Biochemist: The target is the bacterial RNA-binding protein Hfq.

Target sequence: MSKGSQNNVQDVFLNIIRRDKVPVTIFLVNGVKLQGTVIAFDNFAVMLKNHVVQMIYKHAISTVMPSRTVQLYSAPDEEEGVPST

Starting minibinder: QSLQVILFFPDDGDETTFYYFSEEYIDAMDSDELRRLKKLARKLERSLIRRARKNGGSEDFIEFLRSLFRRVLDRIDRRLQ

The predicted pose of the binder on its target:
């Protein structure tokens, strides 16, 4: 398992939750819990919207959990699934 | 409820290393991948807990982190049976 594959998944995940406005829970490194939707992000920060808009530096984030299952790999490519038994 | 979580590990630069865990991801792995993932998950759990303590995280948050990784590890172990 390579860190390269994990890095690619992070870009896909953040783009999907931003695009689809999936509500997320963000836990900060100190355990503070924030909830909202991601409206923007870059290499440094995530912009989270709830009753206000907050800029959250990525170094302060511990975990991000979506409120519903996010499908990271759309299935236009049949080779993602193993066809064998 | 289905497990899906992203873990954030910032480095010294502008980059952040992310780790993604989901039941779908675990279910798609072969045994060698699962064994490597198990080792990684245990390392990440220790790192996240250490960081949480360093940053003043409560014991409730520490237990949340332990519970999260318990679910990851249990799913991996079922797959390795």
């Amino acid at each position: 398992m390579s860190k390269g594959s994990q890095n690619n998944v992070q870009d896909v995940f953040l783009n999907i939750i931003r695009r689809d406005k999936v509500p997320v829970t963000i836990f900060l490194v100190n355990g503070v819990k924030l909830q909202g939707t991601v409206i923007a992000f870059d290499n440094f920060a995530v912009m989270l919207k709830n009753h206000v808009v907050q800029m959250i530096y990525k170094h302060a984030i511990s975990t991000v959990m979506p409120s519903r299952t996010v499908q990271l790999y759309s299935a236009p490519d049949e080779e993602e699934g193993v066809p064998s038994t | 409820q289905s497990l899906q979580v992203i873990l954030f590990f910032p480095d010294d630069g502008d980059e952040t290393t992310f780790y993604y865990f989901s039941e779908e991801y675990i279910d798609a792995m072969d045994s060698d991948e699962l064994r490597r993932l198990k080792k990684l998950a245990r390392k990440l759990e220790r790192s996240l807990i250490r960081r949480a303590r360093k940053n003043g995280g409560s014991e409730d948050f520490i237990e949340f982190l332990r519970s999260l990784f318990r679910r990851v590890l249990d799913r991996i172990d079922r797959r390795l049976q």

All structures and changes in binding here are predictions, not measurements. What does I6L do in the binder's first strand?

Structural biologist: It ranks better and becomes the parent sequence. Ile6 rests against target Phe13 and forms a backbone hydrogen bond with Val64. Leucine keeps both interactions and also reaches Hfq's Gln10 and Leu14. Branching farther from the backbone probably fits it better against this largely hydrophobic patch of helix.

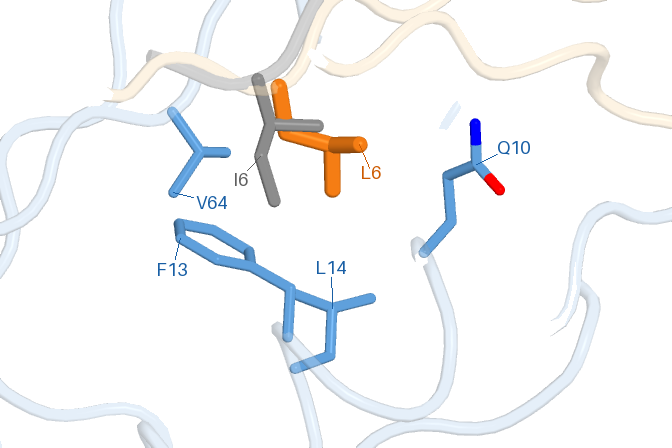
I6L, with the old side chain in gray, the new one in orange and target Gln10, Phe13, Leu14 and Val64 in blue. The close-ups each come from a single predicted structure, whose polar contacts are dashed; the text goes by what most predictions agree on, which may be fewer bonds.

Biochemist: What about Q4V, on the same strand?

Structural biologist: That variant ranks far worse. Gln4 lies along target Pro66, Thr69 and Val70 and hydrogen-bonds to the Val70 backbone. Valine retains only Pro66, apparently lacking the reach and polar tip this loop calls for.

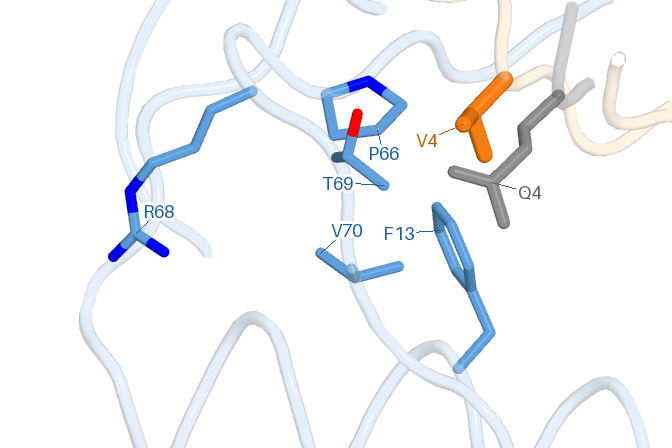
Q4V beside target Pro66, Thr69 and Val70.

Biochemist: And E24N, in the binder's first helix?

Structural biologist: It underperforms in silico. Glu24 only grazes target Gln71, and asparagine makes no lasting contact. So small a difference doesn't readily explain the result.

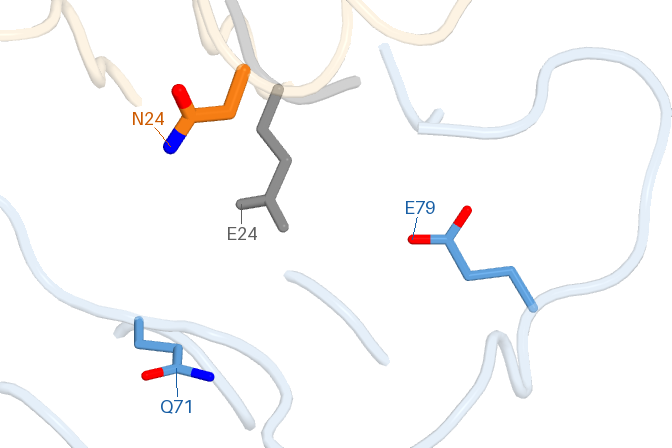
E24N with target Gln71 and Glu79.

Biochemist: How does F18P fare in the second strand?

Structural biologist: It outperforms the parent sequence in silico and is carried forward. Phe18 touches target Gln10 and Lys58. Proline gives up Lys58 but stays against Gln10, accepting a hydrogen bond from it through the backbone. Binder Tyr19 and Tyr20 also begin to engage target Gln6. Proline often disrupts strands, but here its rigid ring may help position its neighbors.

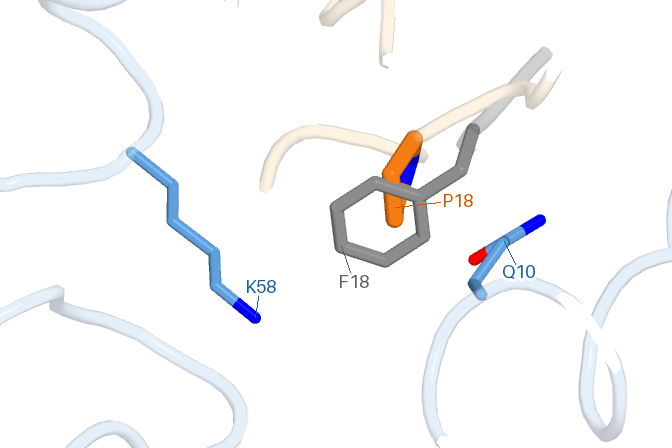
F18P near target Gln10 and Lys58.

Biochemist: What happens with Q4N and E15W together?

Structural biologist: The pair ranks far worse. The shorter Asn4 keeps target Pro66 but hydrogen-bonds to the backbone of Arg68 instead of Val70, and the binder shifts. In the second strand, Glu15 has no stable contact and tryptophan merely brushes target Asn8. Lost reach at position 4 is plausible, though either replacement could be responsible.

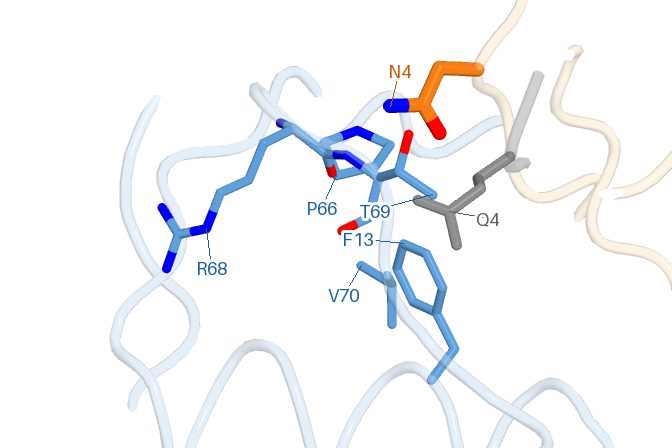
Q4N with target Pro66, Arg68, Thr69 and Val70.

Biochemist: And Y19S, in the second strand?

Structural biologist: It ranks worse. Tyr19 leans on target Gln6, whereas serine only skims Gln10, and the backbone hydrogen bond from binder Tyr20 to Gln6 disappears. The large ring may help seat this strand against Hfq's helix.

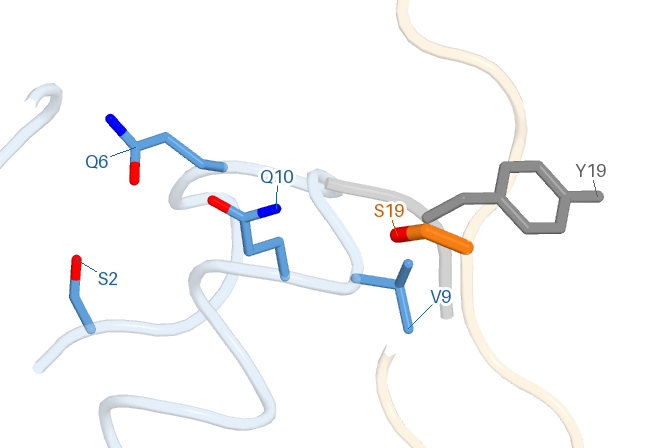
Y19S alongside target Gln6, Val9 and Gln10.

Biochemist: Returning to position 6, what does L6N do?

Structural biologist: It underperforms by a wide margin in silico. Leucine's contacts with target Gln10, Phe13 and Leu14 vanish, as does its backbone pairing with Val64. Asparagine sits by target Met65 in a shifted pose, and binder Gln4 loses its bond to Val70. A polar amide seems a poor substitute for a hydrophobic anchor.

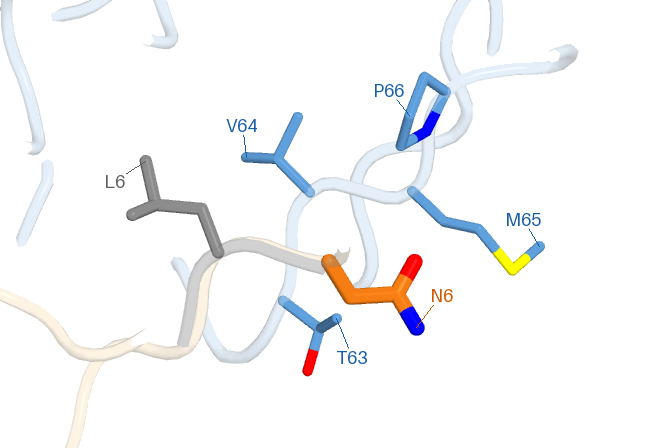
L6N, with the old binder overlaid on the new pose, near target Thr63, Val64, Met65 and Pro66.

Biochemist: And next door, L7F?

Structural biologist: The ranking is essentially unchanged, so Leu7 stays. Both side chains rest on target Thr63. Binder Leu68 gains contact with target Met65, while Pro18 loses its hydrogen bond to target Gln10. There appears to be room for a ring, but no net benefit.

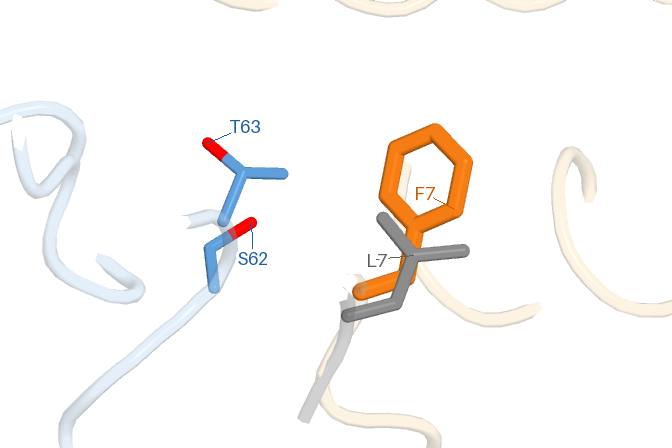
L7F beside target Ser62 and Thr63.

Biochemist: How about L6F?

Structural biologist: This one ranks far worse. Phenylalanine preserves the backbone bond to target Val64 and the Phe13 contact, but trades Gln10 and Leu14 for Val9 and Leu72. Binder Tyr19 and Tyr20 also let go of target Gln6. Shape seems to matter as well as hydrophobicity, with the bulky ring perhaps unsettling the adjacent strand.

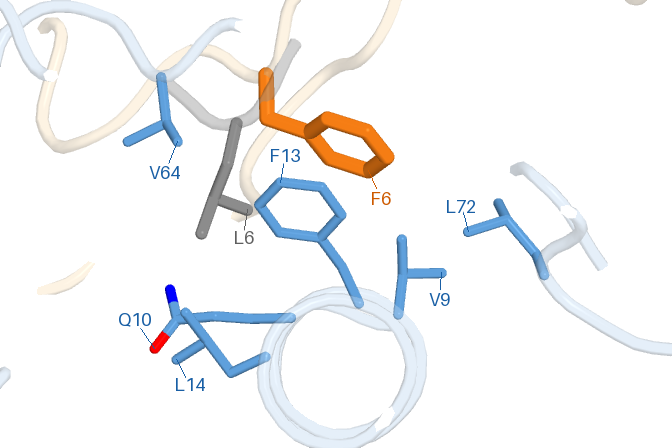
L6F among target Val9, Gln10, Phe13, Leu14, Val64 and Leu72.

Biochemist: What comes of F64T, in the binder's third helix?

Structural biologist: It heavily underperforms the parent sequence in silico. Phe64 lies against Phe27 and Met65 on Hfq's strands, while threonine makes no sustained contact. Those aromatic and sulfur-containing side chains offer a nonpolar surface that a small, polar residue probably cannot cover.

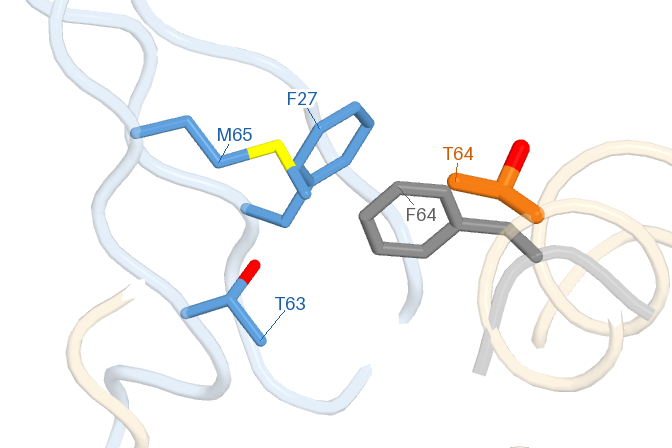
F64T with target Phe27, Thr63 and Met65.

Biochemist: What about Q4R combined with F61V?

Structural biologist: Together they rank far worse. In the parent sequence, Gln4 holds the target's Pro66 to Val70 stretch, and Phe61, in the third helix, covers target Phe27, Asn30 and Gly31. The variant cannot be placed reliably on Hfq, so I can't describe its contacts or separate the two effects.

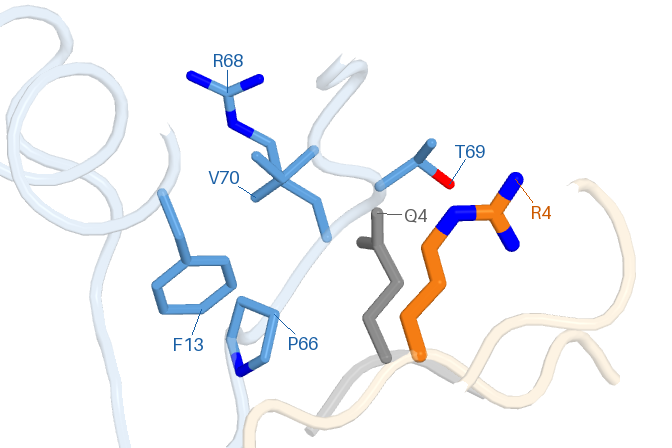
Q4R with target Pro66, Arg68, Thr69 and Val70.

Biochemist: And N55L, in the second helix?

Structural biologist: It ranks worse. Asparagine and leucine both touch target Val29 and Asn30, so the contacts offer no explanation. A polar side chain may simply be more at home beside this loop.

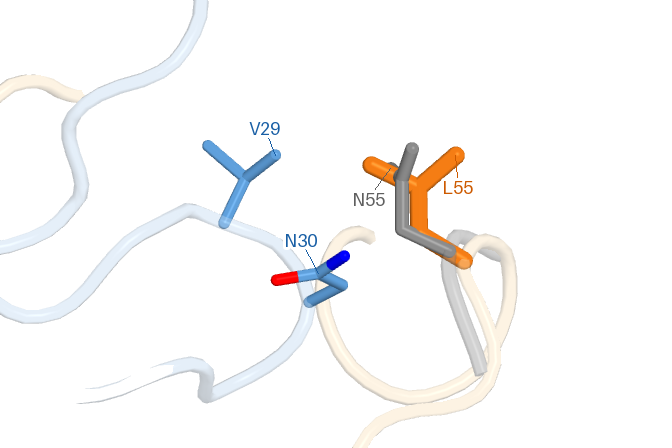
N55L next to target Val29 and Asn30.

Biochemist: How does the variant with T16D and Y20H do?

Structural biologist: It underperforms in silico. Both sites are in the second strand. Thr16 touches target His59, which aspartate fails to hold. His20 keeps tyrosine's contacts with target Val9, Phe13 and Leu72 but loses the backbone hydrogen bond to Gln6. Either replacement, or both, could be loosening the modelled fit.

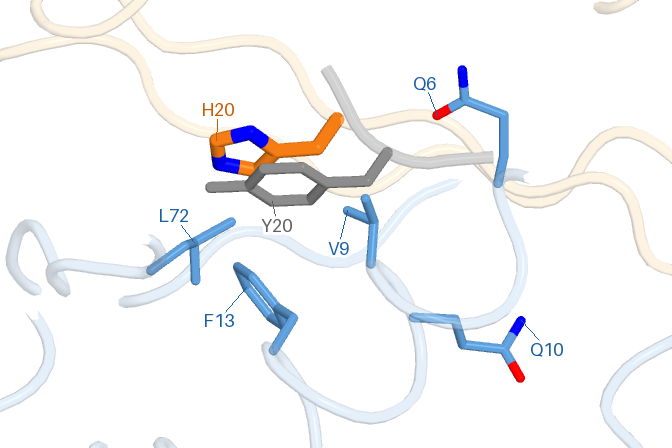
Y20H near target Gln6, Val9, Phe13 and Leu72.

Biochemist: What does F8Y do in the first strand?

Structural biologist: It ranks better, giving a new parent sequence. Tyrosine retains phenylalanine's contacts with target Lys58 and Ile61 and its backbone pairing with Ser62. It also touches and hydrogen-bonds to target Gln10, which stops bonding to binder Pro18. The added hydroxyl likely offers that amide a partner while the ring goes on doing its old job.

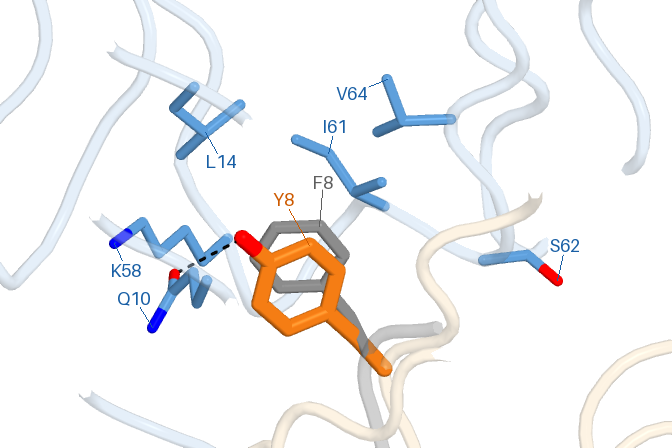
F8Y with target Gln10, Lys58, Ile61 and Ser62.

Biochemist: And S2Y with R51M?

Structural biologist: That combination ranks far worse. In a binder loop, Tyr2 makes fuller contact with target Thr69 than serine does. In the second helix, Met51 meets target Val29 just as arginine does. Binder Thr16 loses target Lys58, but the contacts hardly account for so large a drop or show which replacement causes it.

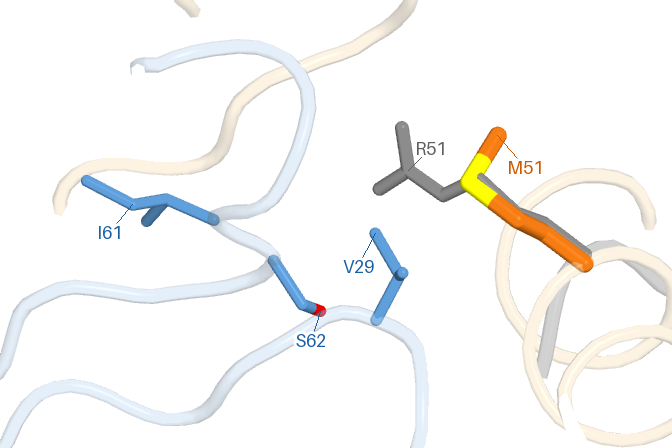
R51M beside target Val29, Ile61 and Ser62.

Biochemist: What about T16V alone?

Structural biologist: It ranks about level with the parent sequence, which keeps Thr16. Valine has a similar branched shape and touches the same target residues, Lys58 and His59. That suggests the threonine hydroxyl contributes little here.

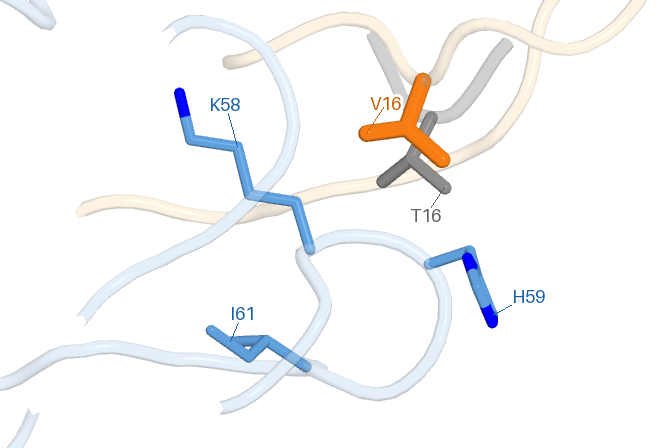
T16V near target Lys58, His59 and Ile61.

Biochemist: How do T17Q and Y25R fare together?

Structural biologist: They outperform the parent sequence in silico, and both are kept. In the second strand, Thr17 scarcely reaches target Lys3, while the longer glutamine settles against it. In the first helix, Tyr25 grazes target Val9 and Leu72, and arginine grazes only Val9. The Lys3 contact may help, but neither replacement can be credited alone.

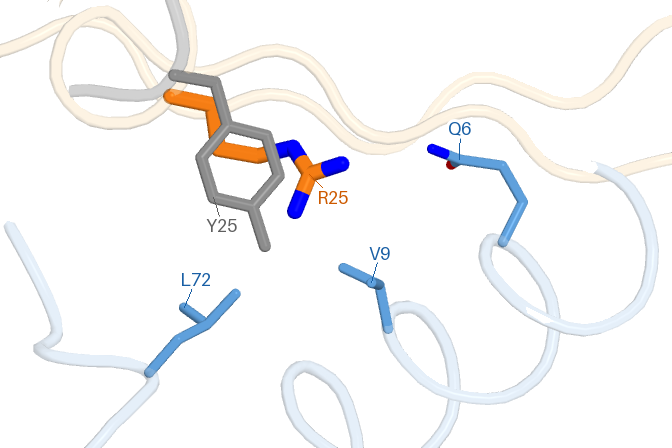
Y25R with target Gln6, Val9 and Leu72.

Biochemist: Which design is best overall?

Structural biologist: The one carrying I6L, F8Y, T17Q, F18P and Y25R. It ranks far better than the starting minibinder, and its interface is predicted with confidence.

Its sequence is: QSLQVLLYFPDDGDETQPYYFSEERIDAMDSDELRRLKKLARKLERSLIRRARKNGGSEDFIEFLRSLFRRVLDRIDRRLQ

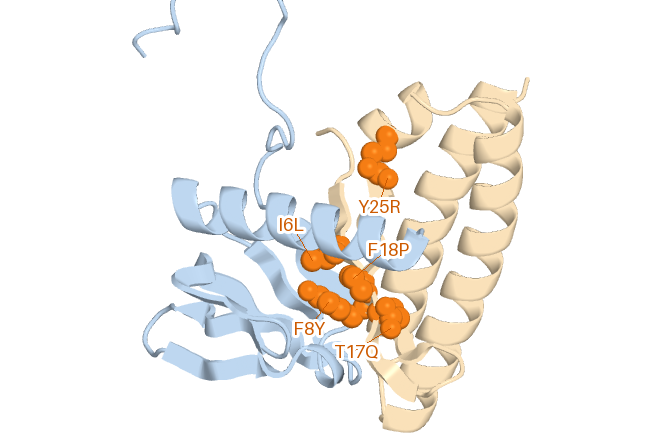
The final complex, with Hfq in pale blue, the binder in pale orange and side chains that differ from the start as orange spheres.

Biochemist: So what does Hfq want from a binder?

Structural biologist: The predictions favor a first strand that pairs with the backbone of target Ser62 and Val64 and carries well-matched side chains. Binder position 4 does best with glutamine, which reaches the target's Val70 backbone. Position 6 favors leucine against target Phe13 and Leu14, and position 8 favors tyrosine, which can hydrogen-bond to target Gln10.

Along Hfq's first helix, the favored binder has Pro18 followed by the aromatic Tyr19 and Tyr20. On Hfq's sheet, it has a large hydrophobic residue, Phe64, over target Phe27 and Met65, with binder Phe61 nearby and the polar Asn55 at the adjoining target loop. Binder positions 7 and 16 tolerate phenylalanine and valine, respectively, while Gln17 and Arg25 are supported only as a pair.

The predictions argue against a short side chain at binder position 4, a polar or aromatic one at 6, and small polar ones at 19 or 64. They also disfavor asparagine at 24 and leucine at 55, although the contacts don't reveal why.